# Minibinder substitutions against the archaeal DNA-binding protein ENH51_05420

Target, ENH51_05420 (possibly a single domain of the protein): MDELDALRKKRLAELQAQAGSEQAQAEQVAQAESQIKQILSQILTPESRSRLATIKMAKPEFASQVEMLLIQLVRSGQIQGKISDAQFKALLAKISTPKKDFNIRRV

Starting minibinder: SLADKLEREMKIFDKKLDKLEKSGNPDVKLLVPKMRRNLSRFKKTFKKIPSSSSSKARKTLRELRKNFISYRKSMLKIIKSILKDQ

Folding the sequences together gives this model.
């Protein structure tokens, strides 16, 4: 019973360690999302934030690309205050169009 | 195989994320957890694809790889821009 019992205990410990690692990763994502949300609240109108939240529910990877691009633009100084919802929608259209997304910053 | 290639590409990106997190750049460190979450999503989708050589399985795998490569390229381009400005 000894060897099977040891194997079962080892497997349980491995599953518990995996669950703990997944919980830590989820907490890191939540902290990052909270910080990103605070940054974006300073540059996006409430209408734009609602629009981004809807996109996040339907297309989380695309929303992540949008958030990361906005943070880059803020950090590089290309956005220095609030942008209008019209400007935000134009940005979304550029990201959705592969060739225009490719040419956003390059000569 | 295409499956082996994608798995290798995801492992390389995973290691790159570890390296980027240790870079010390605060903006990069902010973004790495979200990139890991998205990579985990790609890995979960990859594991759901049957190991069969069926036409449907290969098509699904091609689309997944296409989406992963596009995501990786976009993320690395943004990271490069952040590091260049700082």
């Amino acid at each position: 019973m000894d060897e099977l019992d040891a194997l079962r205990k080892k497997r349980l410990a491995e599953l518990q360690a995996q669950a703990g690692s997944e919980q830590a990763q989820a907490e890191q994502v939540a902290q990052a999302e909270s910080q990103i949300k605070q940054i974006l609240s300073q540059i996006l109108t409430p209408e734009s934030r609602s629009r981004l939240a809807t996109i996040k529910m339907a297309k989380p990877e695309f929303a992540s690309q949008v958030e990361m691009l906005l943070i880059q633009l803020v950090r590089s100084g290309q956005i220095q205050g609030k942008i209008s919802d019209a400007q935000f929608k134009a940005l979304l259209a550029k990201i959705s169009t592969p060739k225009k997304d490719f040419n956003i910053r390059r000569v | 195989s295409l499956a082996d290639k994608l798995e290798r590409e995801m492992k390389i990106f995973d290691k790159k994320l570890d390296k980027l997190e240790k870079s010390g750049n605060p903006d990069v460190k902010l973004l790495v957890p979200k990139m890991r979450r998205n990579l985990s999503r790609f890995k979960k989708t990859f594991k759901k694809i049957p190991s069969s050589s069926s036409s449907k399985a290969r098509k699904t795998l091609r689309e997944l790889r296409k989406n992963f490569i596009s995501y990786r390229k976009s993320m690395l381009k943004i990271i490069k821009s952040i590091l260049k400005d700082q």

All structures and binding outcomes described here come from computation, not from measurement.

## Pro33Phe

Pro33Phe is predicted to diminish binding relative to the starting design, which serves as the first template. In the template, Pro33 of the binder's second helix rests against target Gln28 and Val29. The phenylalanine variant cannot be placed on the target reliably, so its contacts are unknown. A large aromatic ring may fit poorly where the compact proline sits, and removing proline could also change the local shape of the helix. The template keeps Pro33.

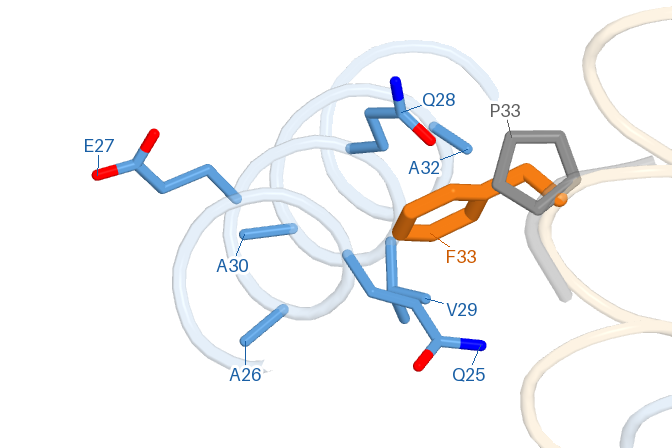
Pro33Phe overlaid on the template's pose near target Gln28, Val29 and Ala32, with the old side chain in gray, the new one in orange and target residues in blue. The close-ups each come from a single predicted structure, whose polar contacts are dashed; the text goes by what most predictions agree on, which may be fewer bonds.

## Asp85Asn

The Asp85Asn variant is predicted to boost binding. Position 85 lies at the end of the binder's third helix, where aspartate and asparagine alike only graze target Ser76. The substitution removes a negative charge while keeping nearly the same shape, but the contacts do not reveal why that helps. This variant becomes the template.

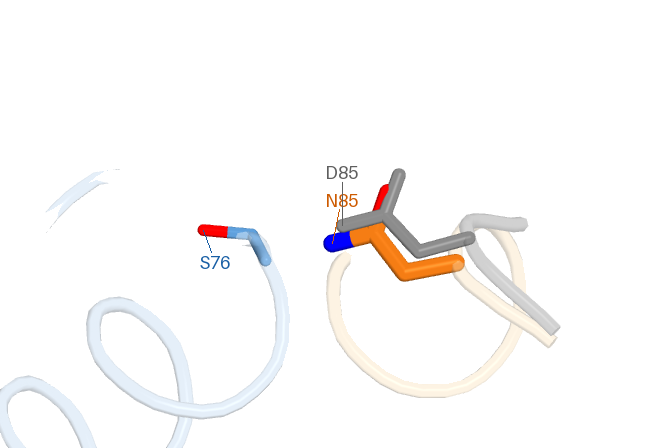
Asp85Asn beside target Ser76.

## Leu30Ala

Leu30Ala is predicted to be severely damaging. Leu30, in the binder's second helix, nestles against target Ala32, Gln35 and Ile36, whereas the alanine variant has no dependable bound arrangement. A lone methyl group probably cannot cover the surface that leucine's branched, nonpolar side chain buries. Leu30 stays.

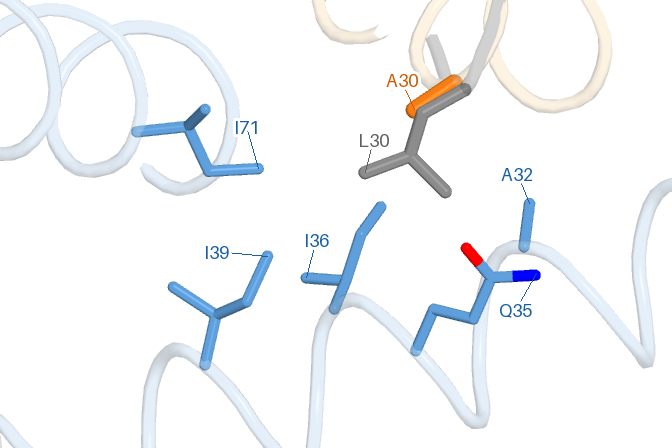
Leu30Ala superimposed on the template's pose, with target Ala32, Gln35, Ile36 and Ile39.

## Leu30Tyr

Putting a larger residue at the same position, Leu30Tyr, is predicted to diminish binding sharply. Again the model gives no trustworthy complex to compare with leucine's fit against target Ala32, Gln35 and Ile36. Tyrosine is rigid and ends in a polar hydroxyl, and either feature could be awkward here. Together with the alanine result, this suggests a site that needs a medium-sized aliphatic side chain. The template is unchanged.

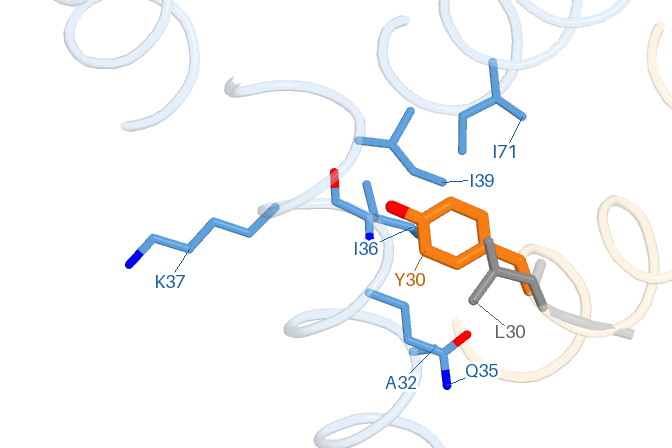
Leu30Tyr superimposed on the template's pose, among target Ala32, Gln35, Ile36 and Ile39.

## Asp27Gly

For Asp27Gly, the prediction is that binding is greatly diminished. Asp27, early in the binder's second helix, lies against target Arg75 and forms a salt bridge with it. Glycine has no side chain to do either, and the variant's position on the target becomes uncertain. Losing the charge pair is a likely cause, although glycine's flexibility may also loosen the helix. Asp27 is retained.

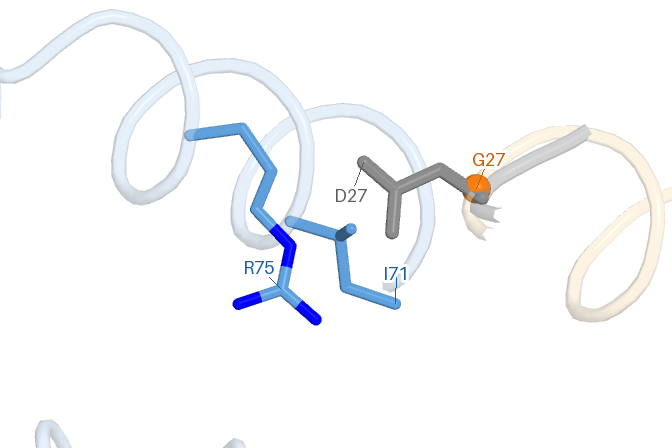
Asp27Gly overlaid on the template's pose, with target Ile71 and Arg75.

## Lys34Ile

Lys34Ile is predicted to be advantageous. Lys34, in the binder's second helix, forms salt bridges with target Glu33 and Glu67 and touches Ile36, but it also brings its positive charge close to target Lys56. Isoleucine gives up both the salt bridges and that repulsion, and sits against target Ala32, Glu33 and Ile36.

The likely lesson is that nonpolar packing is worth more here than charge pairing. A salt bridge has to repay the cost of taking charged groups out of water, and a nearby like charge reduces the return. Ile34 joins Asn85 in the template.

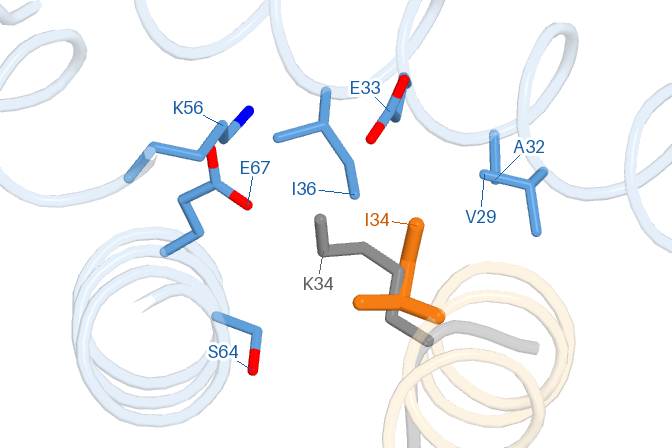
Lys34Ile among target Ala32, Glu33, Ile36, Lys56 and Glu67.

## Lys44Leu

Lys44Leu is predicted to be tolerated, with binding about level with the template. Neither lysine nor leucine makes a lasting contact with the target from this position in the binder's second helix, so the added hydrophobic surface has no apparent partner. Elsewhere, binder Asn85 settles against target Ser76, with no discernible benefit. The substitution is not carried forward.

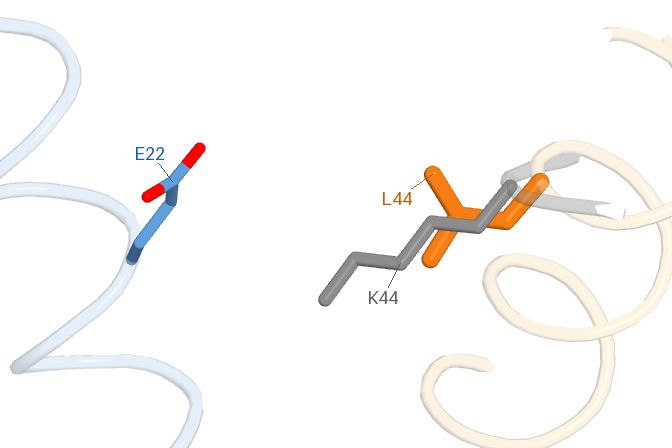
Lys44Leu, with target Glu22 in view.

## Ser81Thr

Ser81Thr is predicted to leave binding essentially unchanged. Ser81, in the binder's third helix, touches target Gln72 and hydrogen-bonds to it. Threonine keeps the contact but loses the hydrogen bond, even though it also has a hydroxyl. That bond therefore seems to contribute little, or the extra methyl group makes up for it. The template keeps serine.

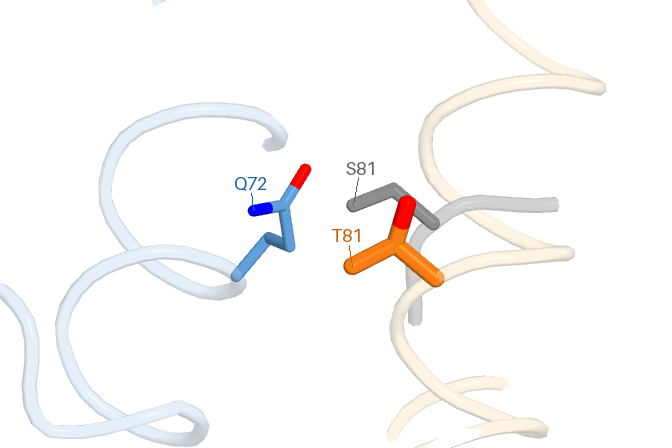
Ser81Thr next to target Gln72.

## Phe42Asn

The Phe42Asn variant is predicted to be tolerated, with no net gain. Phe42, in the binder's second helix, leans on target Glu61, while the smaller, polar asparagine has no persistent partner. Other contacts disappear too: binder Ile34 no longer touches target Glu33, and binder Asn38 loses both its contact with target Glu61 and its hydrogen bond to Ser64. The contacts do not explain why these losses cost so little. Phe42 remains in the template.

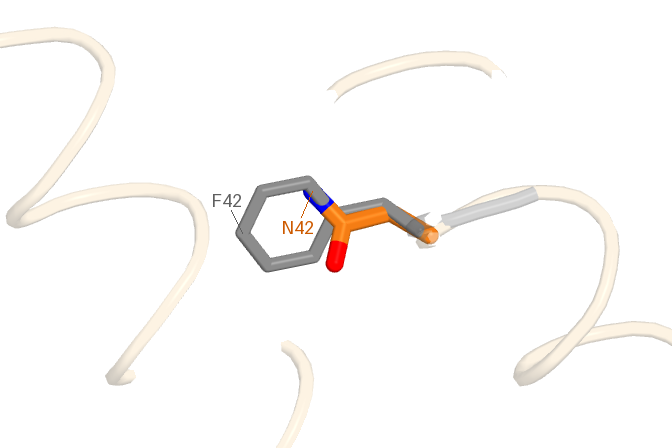
Phe42Asn with the template binder overlaid on the variant's pose, and no target residue near enough to be drawn.

## Ile34Glu

Ile34Glu is predicted to be highly damaging. The template's Ile34 fits against target Ala32, Glu33 and Ile36, and with glutamate in its place no convincing complex emerges. A carboxylate here would presumably face a partly nonpolar surface and be repelled by target Glu33 and Glu67, the residues that paired with the original lysine. The three side chains tried give a consistent order, with nonpolar favored over positive and negative the least favorable. Ile34 stays.

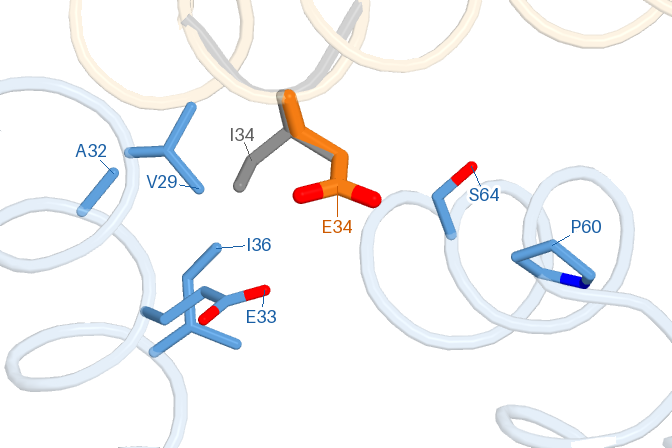
Ile34Glu overlaid on the template's pose, near target Val29, Ala32, Glu33 and Ile36.

## Asn38Asp

Asn38Asp is predicted to boost binding substantially. Asn38, in the binder's second helix, contacts target Glu61 and hydrogen-bonds to Ser64. Aspartate preserves both interactions but places a negative charge near Glu61, which would ordinarily be unfavorable. In the third helix, binder Met75 gains a contact with target Ser64, and binder Asn85 closes up against target Ser76.

A carboxylate may accept a stronger hydrogen bond from the serine, or the binder may seat a little better overall. Both are inferences, and the contacts do not fully account for so large a gain. The template now carries Lys34Ile+Asn38Asp+Asp85Asn.

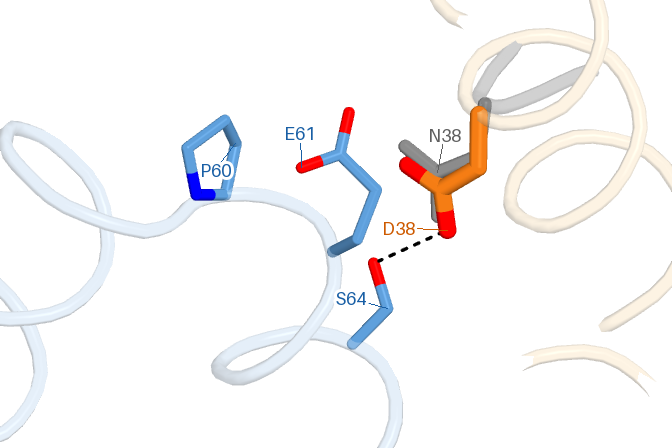
Asn38Asp with target Pro60, Glu61 and Ser64.

## Ser74Asn

With Ser74Asn, predicted binding is much the same as the template's. Ser74, in the binder's third helix, lies against target Gln65 and forms a hydrogen bond with it. Asparagine's amide maintains a hydrogen bond, although the close packing is lost. Exchanging one small polar group for another appears to matter little here, and Ser74 is kept.

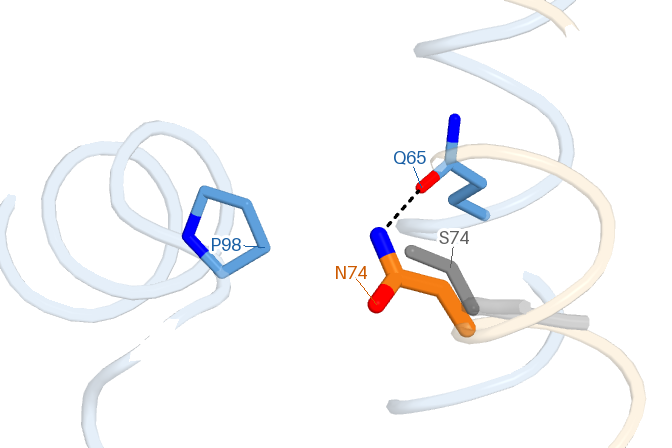
Ser74Asn with target Gln65 and Pro98.

## Pro33Tyr

Pro33Tyr is predicted to be damaging. Where proline touches target Gln28 and Val29, tyrosine spreads across Val29, Ala32, Glu33 and Ile36 and hydrogen-bonds to Glu33. The surrounding interface rearranges. Binder Leu31 reaches target Ile71, but binder Ile34 loses target Ala32 and binder Ser74 loses its hydrogen bond to target Gln65. Binder Arg37 leaves target Val29 and forms a salt bridge with Glu67, close to the like charge of Lys56.

The ring appears to gain its own contacts by disturbing those of other residues, so a better-connected side chain need not make a better design. Pro33 is retained.

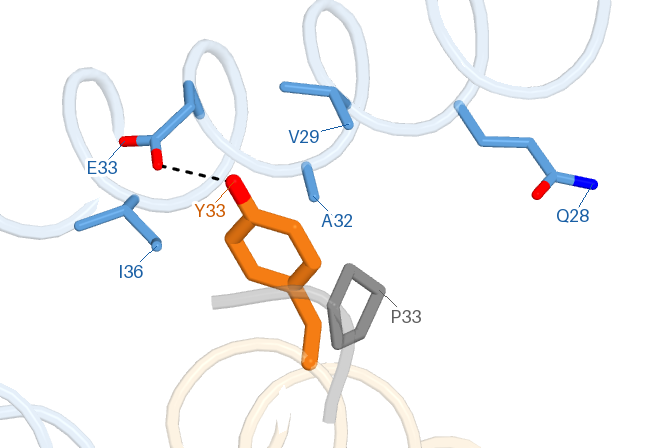
Pro33Tyr with target Gln28, Val29, Ala32, Glu33 and Ile36.

## Ile79Ala

Shortening a side chain in the binder's third helix, Ile79Ala, is predicted to be tolerated without improving binding. Ile79 rests on target Met68, which alanine only brushes. Binder Leu31, Met35, Met75 and Ile78 also contact that methionine in the template, so they may cover it well enough without Ile79. The substitution is not adopted.

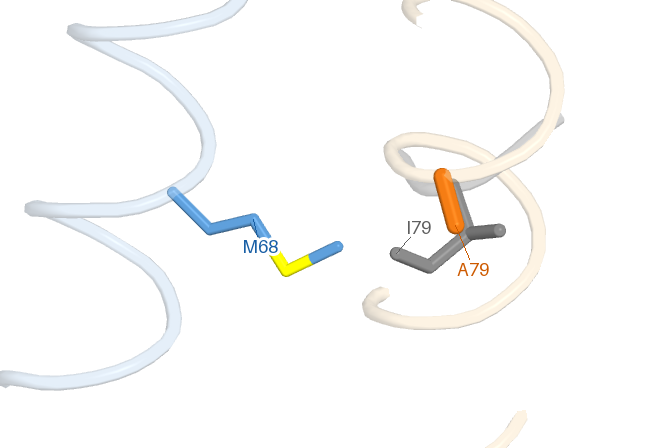
Ile79Ala beside target Met68.

## Pro50Val

Pro50Val is predicted to be neutral for binding. Position 50 lies in a binder loop, and neither proline nor valine engages the target consistently. Valine relaxes proline's constraint on the backbone, but that seems to have little effect on the interface. The template keeps Pro50.

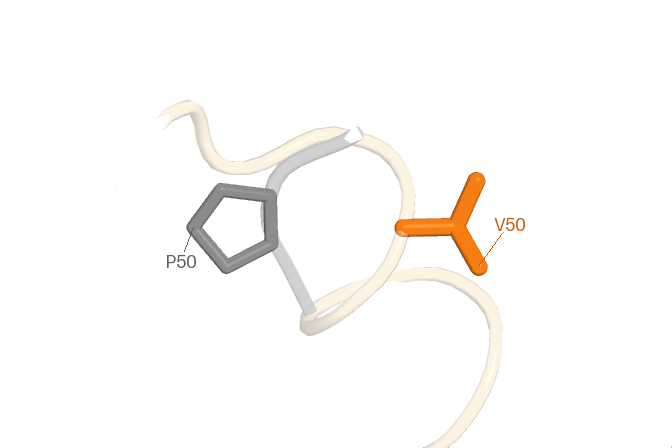
Pro50Val with the template binder overlaid on the variant's pose, and no target residue within drawing distance.

## Ser81Thr with Asp38 in place

Repeated on the template containing Asp38, Ser81Thr is again predicted to be tolerated, with no appreciable change. In this background the binder's Ser81 already lacks its hydrogen bond to target Gln72, and serine and threonine both simply touch that residue. This supports the view that the bond is dispensable. Serine stays.

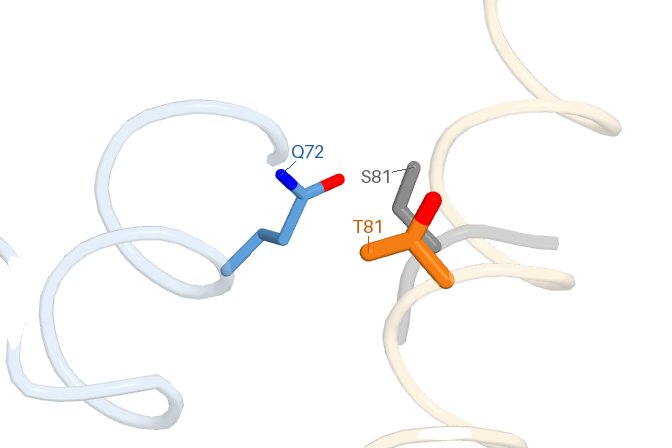
Ser81Thr in the Asp38 background, beside target Gln72.

## Ser74Leu

Ser74Leu is predicted neither to boost nor to diminish binding. Leucine stays in contact with target Gln65 but cannot make serine's hydrogen bond. Since asparagine keeps only the bond and leucine only the packing, with similar results, binder position 74 seems not to depend on either kind of interaction in particular. The template is unchanged.

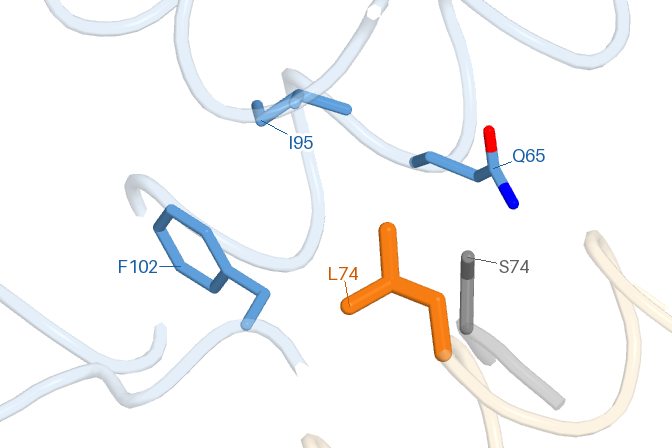
Ser74Leu with target Gln65, Ile95 and Phe102.

## Pro33Lys

Pro33Lys is predicted to diminish binding severely. Lysine keeps proline's contact with target Gln28 and reaches Ala32, but loses Val29 and forms no salt bridge to compensate for its charge. A long, flexible, charged side chain seems a poor substitute for the small nonpolar ring. All three replacements tried are larger than proline and all fare worse, though size cannot be separated from proline's effect on the backbone. Pro33 stays.

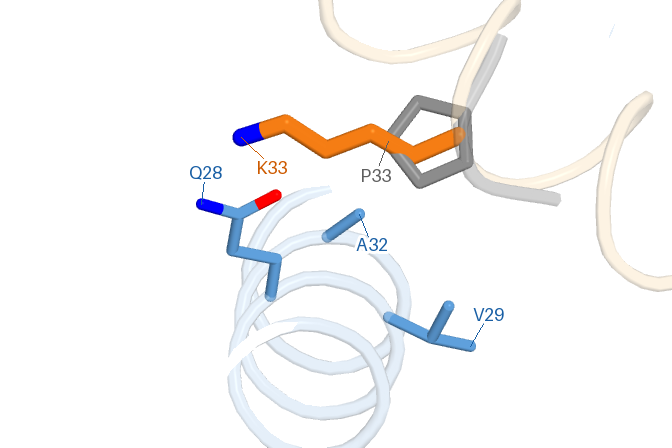
Pro33Lys with target Gln28, Val29 and Ala32.

## The final design

The best design is Lys34Ile+Asn38Asp+Asp85Asn. It is predicted to bind far better than the starting design, and its interface is modelled with confidence.

Final minibinder: SLADKLEREMKIFDKKLDKLEKSGNPDVKLLVPIMRRDLSRFKKTFKKIPSSSSSKARKTLRELRKNFISYRKSMLKIIKSILKNQ

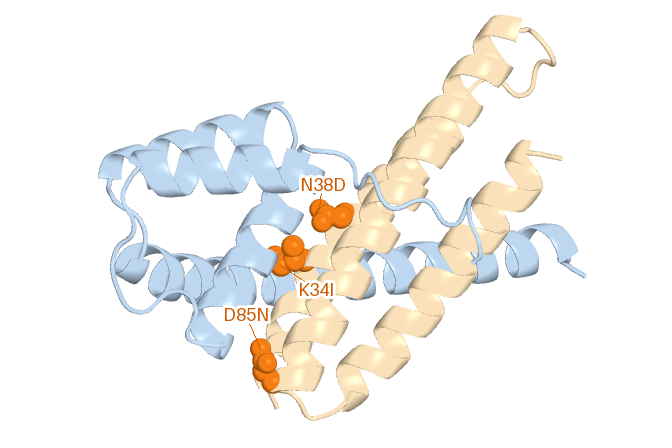
The whole final complex, with the target in pale blue, the binder in pale orange and the side chains of Ile34, Asp38 and Asn85 as orange spheres.

## What the predictions favor against this target

The binder lays its second and third helices across a helical surface of the target, and the most sensitive positions tested lie in the second helix. The predictions favor aspartate at binder position 27 to pair with target Arg75, leucine at 30 against target Ala32, Gln35 and Ile36, and proline at 33 against target Gln28 and Val29. Position 34 does best with nonpolar isoleucine, even at the expense of salt bridges. At 38, aspartate hydrogen-bonded to target Ser64 is strongly preferred to asparagine, despite the nearby Glu61.

Binder Leu31, Met35, Met75 and Ile78 form a hydrophobic cluster around target Met68. They were not substituted, so their importance is inferred from the structure alone. Neutral asparagine is favored over aspartate at binder position 85, for reasons that remain unclear. Positions 42, 44, 50, 74, 79 and 81 accept the substitutions tried, without predicted gain.

The predictions argue against glycine at binder position 27, a much smaller or bulkier residue at 30, aromatic rings or lysine at 33, and a charge at 34, especially a negative one.